The target is the terminase from Comamonadaceae.

Target sequence: MRKRPTKPKPPTGLSSEARALWVATNDEYSFETAADFALLRQLCETLDRLREIQVAIKTGGLMVAGSQGQMRVNPLLQAEEAARRTILAHVRALRLTSTLEI

Starting antibody Fv, with the heavy and light chains each numbered sequentially: VH: EVQLVESGGGLVQPGGSLRLSCAASGFTISDYGIHWVRQAPGKGLEWVASIYLRKGATYYADSVKGRFTISADTSKNTAYLQMNSLRAEDTAVYYCARGGDFLTPLAYKYWGQGTLVTVSS VL: DIQMTQSPSSLSASVGDRVTITCRASQSVDVIVAWYQQKPGKAPKLLIYSDSSLASGVPSRFSGSRSGTDFTLTISSLQPEDFATYYCQQLYDAPYTFGQGTKVEIK

In silico complex, binder last:
Amino acid sequence: MRKRPTKPKPPTGLSSEARALWVATNDEYSFETAADFALLRQLCETLDRLREIQVAIKTGGLMVAGSQGQMRVNPLLQAEEAARRTILAHVRALRLTSTLEI
Amino acid sequence: EVQLVESGGGLVQPGGSLRLSCAASGFTISDYGIHWVRQAPGKGLEWVASIYLRKGATYYADSVKGRFTISADTSKNTAYLQMNSLRAEDTAVYYCARGGDFLTPLAYKYWGQGTLVTVSS
Amino acid sequence: DIQMTQSPSSLSASVGDRVTITCRASQSVDVIVAWYQQKPGKAPKLLIYSDSSLASGVPSRFSGSRSGTDFTLTISSLQPEDFATYYCQQLYDAPYTFGQGTKVEIK
């Protein structure tokens, strides 16, 4: 009889990068509570959102046309910063090491 | 910068024992998984053992379970592979390796240069 | 235990050829496969992680892909420095098994 997996599977819908993060953190850290796994899922989902935002910024540029044709800072830059702050907050809450780079 | 240096290889008779060391520099050993991989002469790579110090978990290949013990001394930033009841088929170059950073977490990004273990009478 | 069946065991190709190496996992390993290059007398070097992500400093002619449990390493235009042995590894669950290796020889 094959041995059952001992670690929780990554949630559906994550990118390859986020799925790898899920598996790696479960190999390196012990998570015990439903709250820990909820935070880890949110971390993984936020990483995927950050990557989507970064692609959109690369495509659209740092400056975009405003509603009146004026050039303005791409509003996705604020969303990118917010996603980074959320990731760091979850890293701290889960007590992950400073080896994480985003 | 990041370096892993294996030592402790040599010639040993069947049934003997040997302890390999993996001295780490450029990072703190407790923050990463540390892995031993061996390669018999002219053969492929074979995973041997892994230690995850934060989780307190060790894993072993079936071919070495009960004979080999992976451990670490965080004060010396060094991992060890204690090899007992050695057999001729344990003859190999033994590498230690570290997992990657956040962006490459499930891959052996850093490798030592290896230490040769020869088991023969 | 998860078996990684790598093919071919060896191949010969000319500079500029497209080379494809395949690993099949005996069960699901999600996307958690890495590819390594090893030259004689050297430690392995990471090429690809998480099935398709290129490691830092690796030339863009290397790529990885997945279809189910079949994983593929592709070299789009073989160069003389690509003479080496290539290994896949699953890192989904212990034991973290390697494929048997593929020796690539350049004509």
């Amino acid at each position: 009889m094959r041995k059952r997996p001992t670690k929780p599977k990554p949630p559906t819908g994550l990118s390859s990068e986020a799925r790898a993060l899920w598996v790696a953190t479960n190999d390196e850290y012990s998570f015990e509570t439903a709250a820990d796994f909820a935070l880890l899922r949110q971390l993984c989902e936020t990483l995927d959102r950050l990557r989507e935002i970064q692609v959109a910024i690369k495509t659209g540029g740092l400056m975009v046309a405003g509603s009146q044709g004026q050039m303005r800072v791409n509003p996705l830059l604020q969303a990118e910063e917010a996603a980074r702050r959320t990731i760091l907050a979850h890293v701290r809450a889960l007590r992950l090491t400073s080896t994480l780079e985003i | 910068e990041v370096q892993l240096v294996e030592s402790g290889g040599g010639l040993v008779q069947p049934g003997g024992s040997l302890r390999l060391s993996c001295a780490a520099s450029g990072f703190t050993i407790s923050d990463y998984g540390i892995h031993w991989v061996r390669q018999a002469p002219g053969k492929g790579l074979e995973w041997v053992a892994s230690i995850y110090l934060r989780k307190g978990a060790t894993y072993y290949a079936d071919s070495v379970k009960g004979r080999f013990t992976i451990s670490a001394d965080t004060s010396k930033n060094t991992a060890y592979l204690q090899m007992n009841s050695l057999r001729a088929e344990d003859t190999a170059v033994y590498y230690c390796a570290r997992g990657g950073d956040f962006l490459t977490p499930l891959a052996y990004k850093y490798w030592g240069q290896g230490t040769l273990v020869t088991v023969s009478s | 235990d998860i078996q990684m069946t790598q093919s071919p065991s060896s191949l010969s190709a000319s500079v500029g050829d497209r080379v494809t190496i395949t690993c099949r996992a005996s069960q699901s390993v999600d996307v958690i496969v890495a590819w390594y290059q090893q030259k004689p007398g050297k430690a392995p070097k990471l090429l690809i992680y998480s099935d398709s992500s290129l490691a830092s400093g690796v030339p863009s002619r290397f790529s990885g892909s997945r279809s189910g449990t079949d994983f593929t390493l592709t070299i789009s235009s073989l160069q003389p420095e690509d003479f080496a042995t290539y290994y896949c590894q699953q890192l989904y669950d212990a034991p973290y098994t390697f494929g048997q290796g593929t020796k690539v020889e350049i004509k």

All structures and binding effects described here are inferred by computation, and none has been observed experimentally.

## Design 1: heavy 106

Methionine in place of heavy Leu106 is predicted to be tolerated. In the parent, this CDR-H3 leucine rests against a helix of the target at Ala20, Val23 and Ala24. Methionine keeps Val23 and Ala24 but releases Ala20, suggesting that the nonpolar patch accepts another aliphatic side chain of similar size. With nothing gained, the starting design remains the parent.

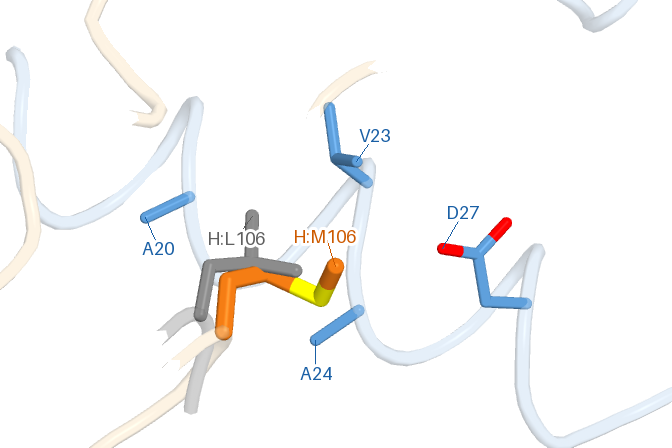
Methionine in place of heavy Leu106 near target Ala20, Val23 and Ala24, with the old side chain gray, the new one orange and the target's residues blue. Throughout, dashed lines are the polar contacts of just the one model drawn; only those that persist from model to model count as bonds in the text.

## Design 2: heavy 103 and 105

With proline in place of heavy Leu103 and tyrosine in place of heavy Pro105, predicted affinity is essentially unchanged. Leu103 only grazes target Glu17, Arg51 and Glu101, whereas proline settles against Glu17. Tyr105 keeps the contact with target Ala24, gives up Ala20, and hydrogen-bonds to Glu28 and Ser98. Heavy Asp101 also meets target Thr99. These new contacts bring no net benefit, and neither mutation is kept.

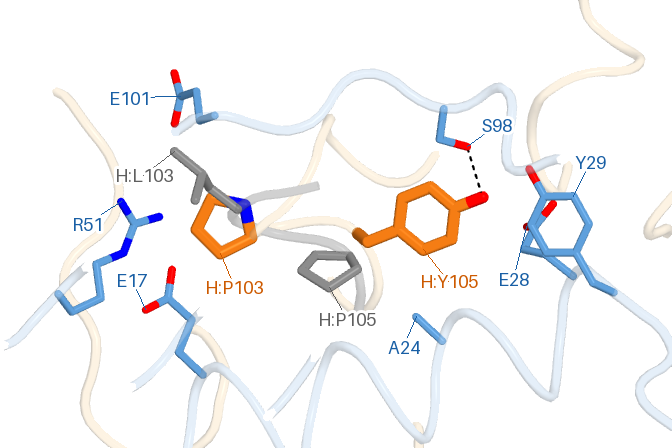
Proline in place of heavy Leu103 and tyrosine in place of heavy Pro105, near target Glu17, Ala24, Glu28 and Ser98.

## Design 3: heavy 31

The calculation is indifferent to leucine in place of heavy Asp31. Both side chains merely brush target Glu28 and Thr97 from CDR-H1, although heavy Lys55 now lies against Glu28. The position is probably too peripheral for the loss of a charge to matter, and the parent stands.

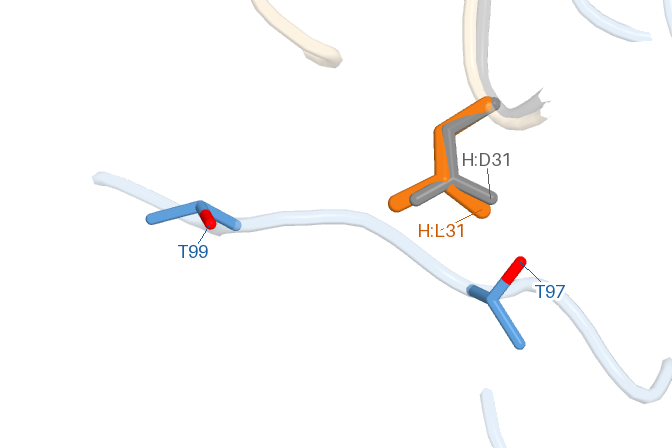
Leucine in place of heavy Asp31, beside target Thr97 and Thr99.

## Design 4: light 32

Tyrosine in place of light Ile32 is predicted to be damaging. The CDR-L1 isoleucine covers target Ala20 and Val23, on the patch shared with heavy Leu106, and the mutant cannot be placed reliably on the target. A long aromatic side chain plausibly fits this close nonpolar contact less well than a compact one. Isoleucine stays.

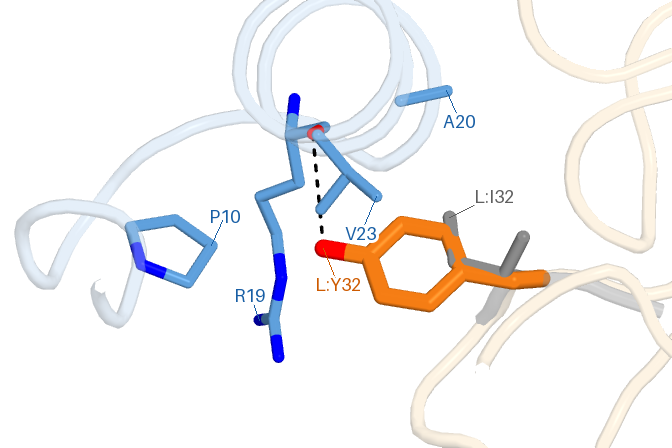
Tyrosine in place of light Ile32, near target Arg19, Ala20 and Val23.

## Design 5: heavy 55 and light 30

Predicted affinity decreases with phenylalanine in place of heavy Lys55 and asparagine in place of light Asp30. In CDR-H2, Lys55 hydrogen-bonds to the backbone of target Asn26, makes a main-chain hydrogen bond with Glu28 and leans on Tyr29. Light Asp30 forms a salt bridge with target Arg19. The mutant's binding mode is uncertain, and the loss of either charged group could be responsible. Both mutations are dropped.

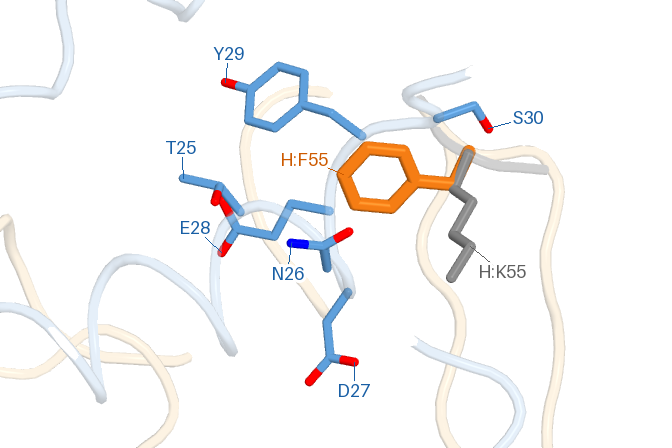
Phenylalanine in place of heavy Lys55, laid onto the parent's pose near target Asn26, Glu28 and Tyr29.

## Design 6: heavy 32 and light 92

Threonine in place of heavy Tyr32 and phenylalanine in place of light Tyr92 are together predicted to be tolerated. Heavy Tyr32 has no persistent partner, and threonine only skims target Glu28. In CDR-L3, Phe92 preserves both the backbone hydrogen bond to target Lys7 and the packing on Val23, so the tyrosine hydroxyl appears dispensable. The parent is unchanged.

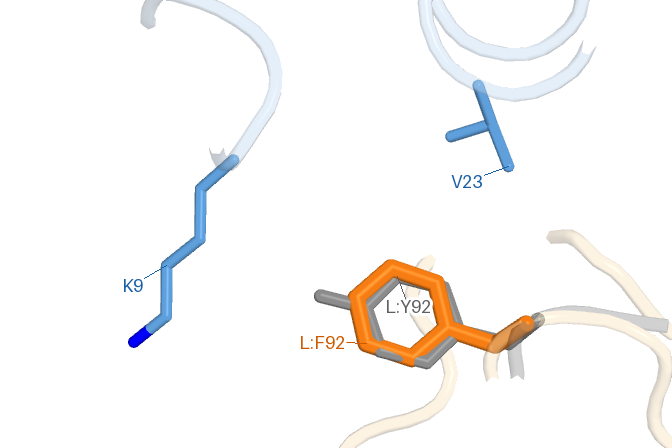
Phenylalanine in place of light Tyr92, near target Lys9 and Val23.

## Design 7: heavy 103 and 106

The calculation disfavors isoleucine in place of heavy Leu103 combined with phenylalanine in place of heavy Leu106. No dependable complex emerges, and the pair is discarded. Leu103 makes only glancing contacts, while Leu106 sits directly on target Ala20, Val23 and Ala24. A rigid ring may crowd the helix where flexible methionine does not, though the isoleucine could also contribute.

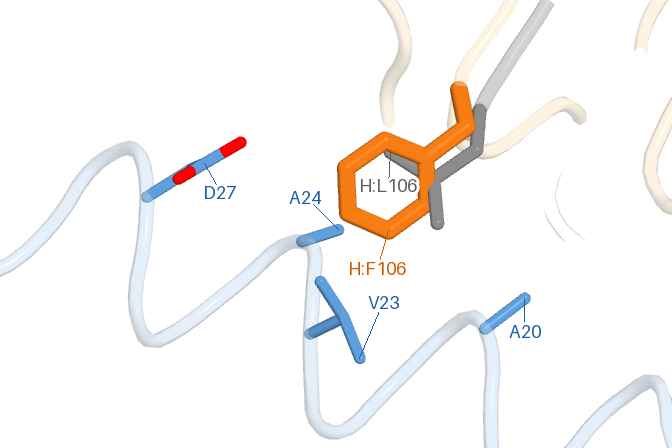
Phenylalanine in place of heavy Leu106, facing target Ala20, Val23 and Ala24.

## Design 8: heavy 103

Valine in place of heavy Leu103 is predicted to be advantageous. Leucine's faint contacts with target Glu17, Arg51 and Glu101 give way to equally faint ones with Thr99 and Glu101, so the contacts do not explain the gain. A smaller side chain may simply help CDR-H3 sit among these polar residues. This design becomes the parent.

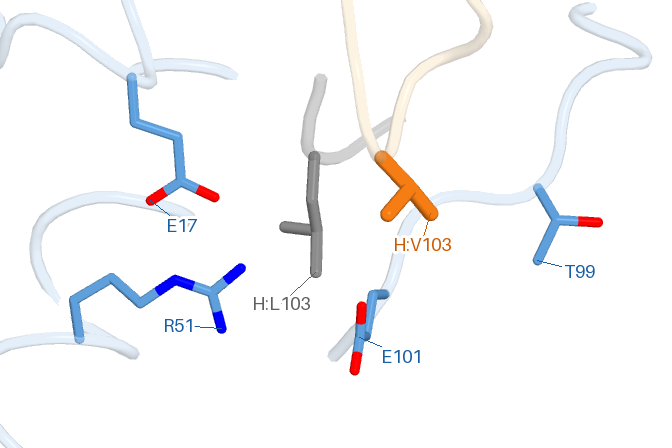
Valine in place of heavy Leu103, among target Glu17, Arg51, Thr99 and Glu101.

## Design 9: heavy 102 and light 31

With tyrosine in place of heavy Phe102 and threonine in place of light Val31, predicted affinity decreases sharply. The parent's Phe102 nestles among target Leu21, Thr25, Leu96, Ser98, Thr99 and Leu100, while light Val31 touches Ser16. Each mutation introduces a hydroxyl, and the resulting pose is unreliable. Burying a polar group among the leucines is a likely cost, although its effect is not isolated. Neither mutation is retained.

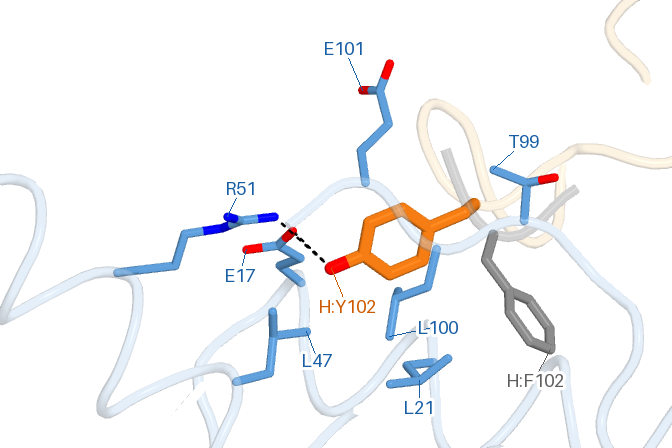
Tyrosine in place of heavy Phe102, near target Leu21, Thr99 and Leu100.

## Design 10: heavy 59 and light 93

Glutamate in place of heavy Tyr59, together with histidine in place of light Asp93, is strongly disfavored by the calculation. The original residues make only fleeting contact with the target's basic N-terminal segment, Tyr59 at Arg4 and Asp93 at Lys7, and the mutant has no well-defined placement. Losing the acid near Lys7 may matter, but such light contacts hardly explain so large an effect. The parent is kept.

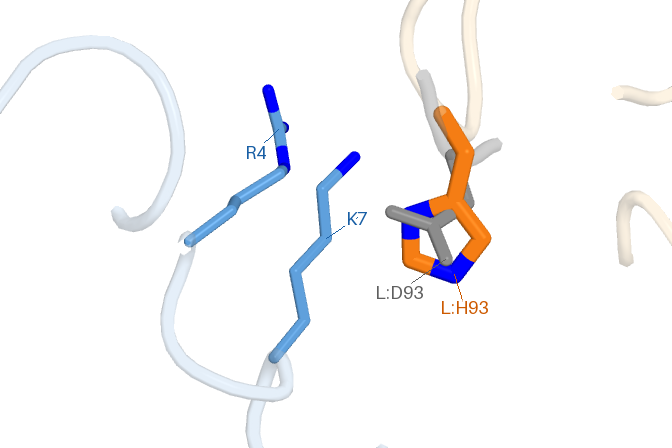
Histidine in place of light Asp93, near target Arg4 and Lys7.

## Design 11: heavy 59 and light 50

Glutamate in place of heavy Tyr59, now paired with tyrosine in place of light Ser50, is predicted to be severely damaging. Ser50 in CDR-L2 just reaches target Ala20, and the mutant again yields no trustworthy complex. Tyrosine may be too large beside the helix. Alternatively, the glutamate shared with the previous design may be at fault, but it is never tested alone. Both mutations are set aside.

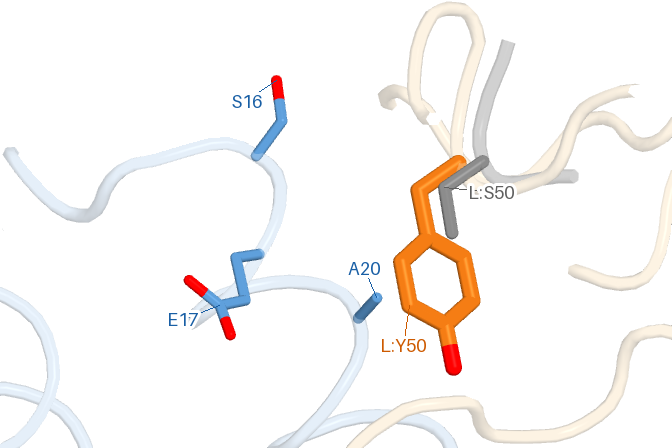
Tyrosine in place of light Ser50, beside target Ser16, Glu17 and Ala20.

## Design 12: light 30 and 92

Predicted affinity increases with glutamate in place of light Asp30 and asparagine in place of light Tyr92. The longer acid keeps the salt bridge to target Arg19 and also packs against it. Asn92 gives up target Val23 but retains the backbone hydrogen bond to Lys7, which needs no ring. Nearby, light Ile32 meets Arg19, and a hydrogen bond from light Asp51 to target Ser16 replaces the light Val31 contact there. Heavy Lys55 also gains packing on target Glu28. A closer fit around Arg19 may underlie the gain, and both mutations pass together into the new parent.

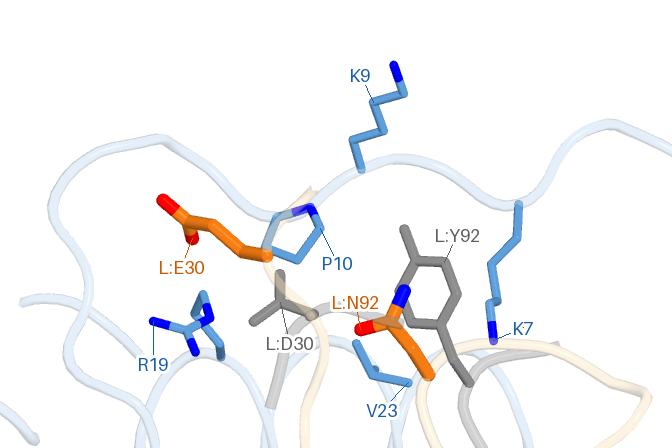
Glutamate in place of light Asp30 and asparagine in place of light Tyr92, near target Lys7, Arg19 and Val23.

## Design 13: heavy 55 and 102

The calculation strongly disfavors leucine in place of heavy Lys55 with aspartate in place of heavy Phe102. In the parent, Lys55 bonds to the backbone of target Asn26 and lies along Asp27, Glu28 and Tyr29, while Phe102 contacts a surface that includes Leu21, Leu96 and Leu100. The mutant's pose is unresolved, probably because a greasy residue now faces acids and a charged one faces leucines. The pair is abandoned.

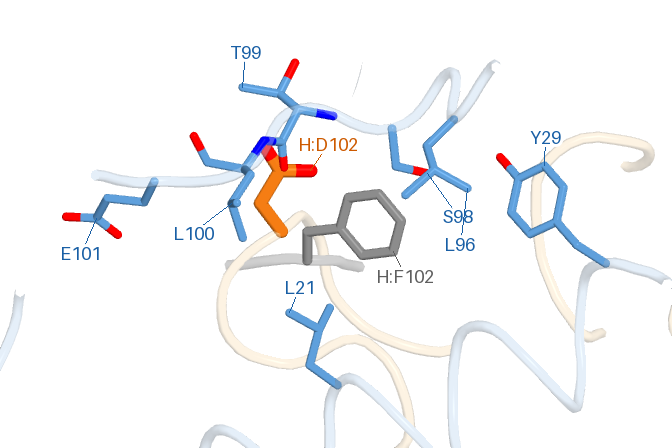
Aspartate in place of heavy Phe102, laid onto the parent's pose near target Leu21, Leu96 and Leu100.

## Design 14: heavy 105 and light 32

Leucine in place of heavy Pro105 and glutamate in place of light Ile32 bring a steep decrease in predicted affinity. Both original residues rest on target Ala20, with Ile32 also against Arg19, and no convincing arrangement is found for the mutant. Despite the nearby arginine, a carboxylate may be poorly suited to covering alanine, and removing proline could also alter CDR-H3. The parent remains.

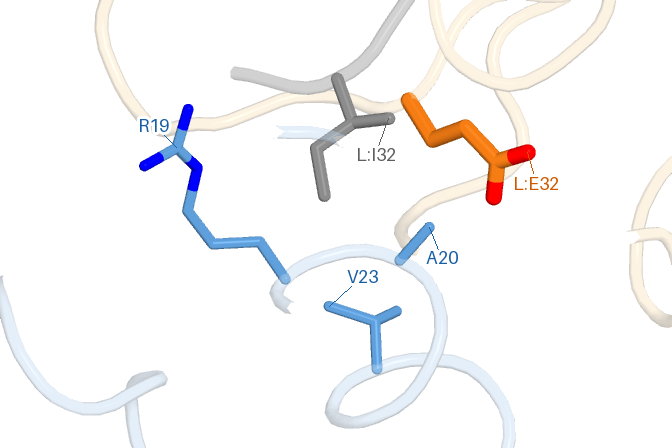
Glutamate in place of light Ile32, near target Arg19, Ala20 and Val23.

## Design 15: heavy 105 and light 96

Arginine in place of heavy Pro105, with asparagine in place of light Tyr96, is predicted to be highly advantageous. Whereas proline touches target Ala20, arginine extends over Ala24 to form a salt bridge with Glu28. Light Tyr96 only grazes target Asp27, and asparagine makes no lasting contact.

The surrounding interface also shifts. Heavy Phe102 exchanges target Leu96 and Ser98 for Leu43, heavy Asp31 gains target Thr97 as heavy Arg54 loses its hydrogen bond there, and heavy Asp101 approaches the like-charged target Glu101. The salt bridge is an attractive explanation, since Tyr105 reaches Glu28 without a charge and gives no net gain in its own pairing. Neither mutation is isolated, however, and both enter the new parent.

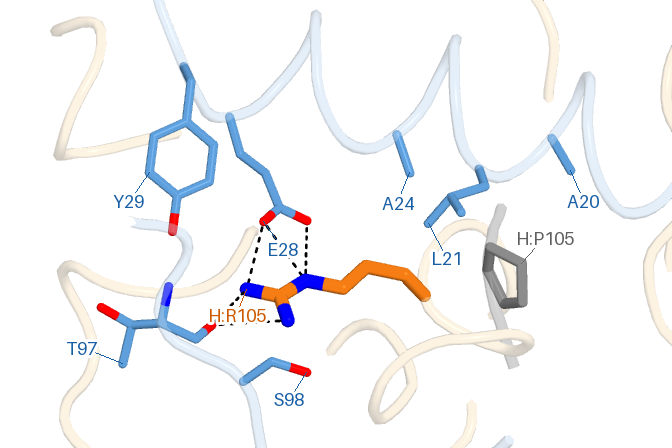
Arginine in place of heavy Pro105, near target Ala20, Ala24 and Glu28.

## Design 16: heavy 104

Isoleucine in place of heavy Thr104 is disfavored by the calculation. Threonine lightly touches target Glu101, whereas isoleucine has no stable contact with the target. So faint a contact explains little, though a small polar residue may better suit this part of CDR-H3. Threonine is retained.

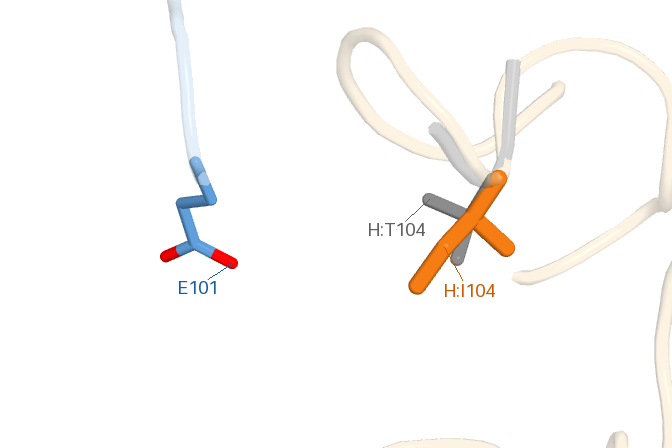
Isoleucine in place of heavy Thr104, near target Glu101.

## Design 17: heavy 33 and 54

With arginine in place of heavy Gly33 and lysine in place of heavy Arg54, predicted affinity decreases. Glycine scarcely reaches target Glu28, while Arg33 forms salt bridges with Asp27 and Glu28. Lys54, however, loses the arginine's packing on target Tyr29. Heavy Asp31 also leaves target Thr97, heavy Tyr52 leaves Asp27, and heavy Lys55 loses its bond to the Asn26 backbone. The new charge pairs apparently fail to repay these losses, and neither mutation is adopted.

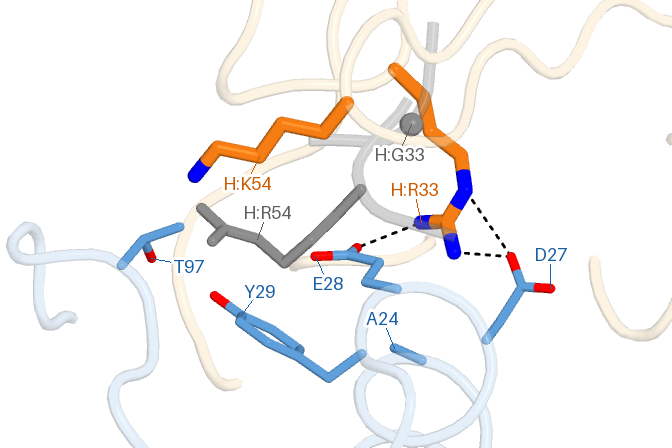
Arginine in place of heavy Gly33 and lysine in place of heavy Arg54, near target Asp27, Glu28 and Tyr29.

## Design 18: heavy 106 and light 50

Tryptophan in place of heavy Leu106, alongside arginine in place of light Ser50, is predicted to be very damaging. Leu106 covers target Ala20, Val23 and Ala24, and Ser50 now abuts Glu17. Although arginine might pair with that glutamate, the mutant cannot be positioned with any certainty. Both mutations add bulk against the same helix, so crowding is a reasonable inference. The parent is retained.

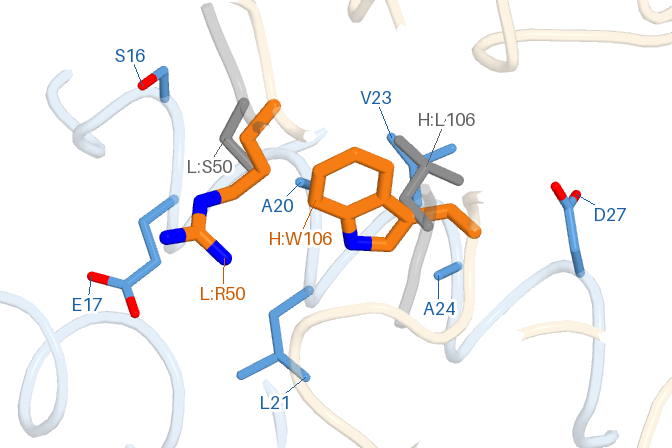
Tryptophan in place of heavy Leu106 and arginine in place of light Ser50, along target Glu17, Ala20, Val23 and Ala24.

## The resulting antibody

Design 15 is the best overall, with a confidently modelled interface and predicted affinity far above that of the starting design. It carries heavy Val103 and Arg105, and light Glu30, Asn92 and Asn96.

Final sequence: VH: EVQLVESGGGLVQPGGSLRLSCAASGFTISDYGIHWVRQAPGKGLEWVASIYLRKGATYYADSVKGRFTISADTSKNTAYLQMNSLRAEDTAVYYCARGGDFVTRLAYKYWGQGTLVTVSS VL: DIQMTQSPSSLSASVGDRVTITCRASQSVEVIVAWYQQKPGKAPKLLIYSDSSLASGVPSRFSGSRSGTDFTLTISSLQPEDFATYYCQQLNDAPNTFGQGTKVEIK

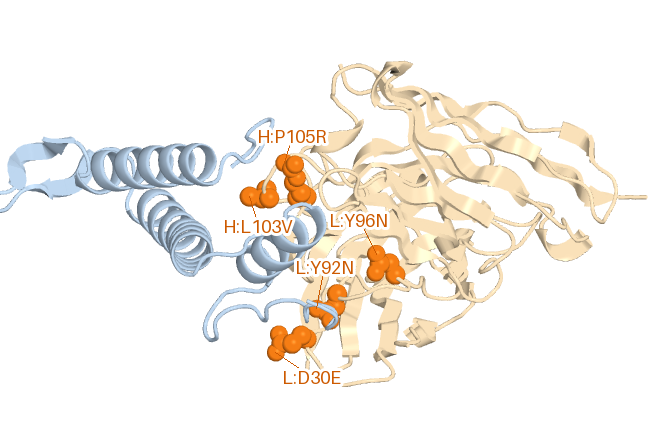
The final complex, with the target pale blue, the binder pale orange and the side chains that differ from the start as orange spheres.

## What the target asks of a binder

The predictions favor a nonpolar core. Heavy Phe102 supplies an aromatic ring against target Leu21, Leu43, Ile87, Val91 and Leu100, with the small heavy Val103 beside it on Glu17 and Leu47. The target's Ala20, Val23 and Ala24 patch suits medium-sized aliphatic residues: leucine or methionine at heavy 106, and isoleucine at light 32.

Around this core, the calculation favors complementary charges. Target Asp27 and Glu28 and the adjoining Tyr29 are met by heavy Tyr52, Arg54, Lys55 and Arg105, while heavy Lys109 pairs with target Glu101. The light chain answers the target's basic residues with acids, Asp93 for Lys7 and Asp51 for Arg19. Light Glu30 and Asn92 hold Arg19 and Lys7, respectively, through backbone hydrogen bonds in the final model, and light Tyr49 and Ser50 meet target Glu17.

The predictions discourage aromatic residues at light 32 and heavy 106, bulk at light 50, polar groups at heavy 102, hydrophobic replacements at heavy 55 and 104, and glutamate at heavy 59. Most of these cautions come from paired mutations and are therefore provisional. Added salt bridges appear to help only when the neighboring packing and hydrogen bonds largely survive.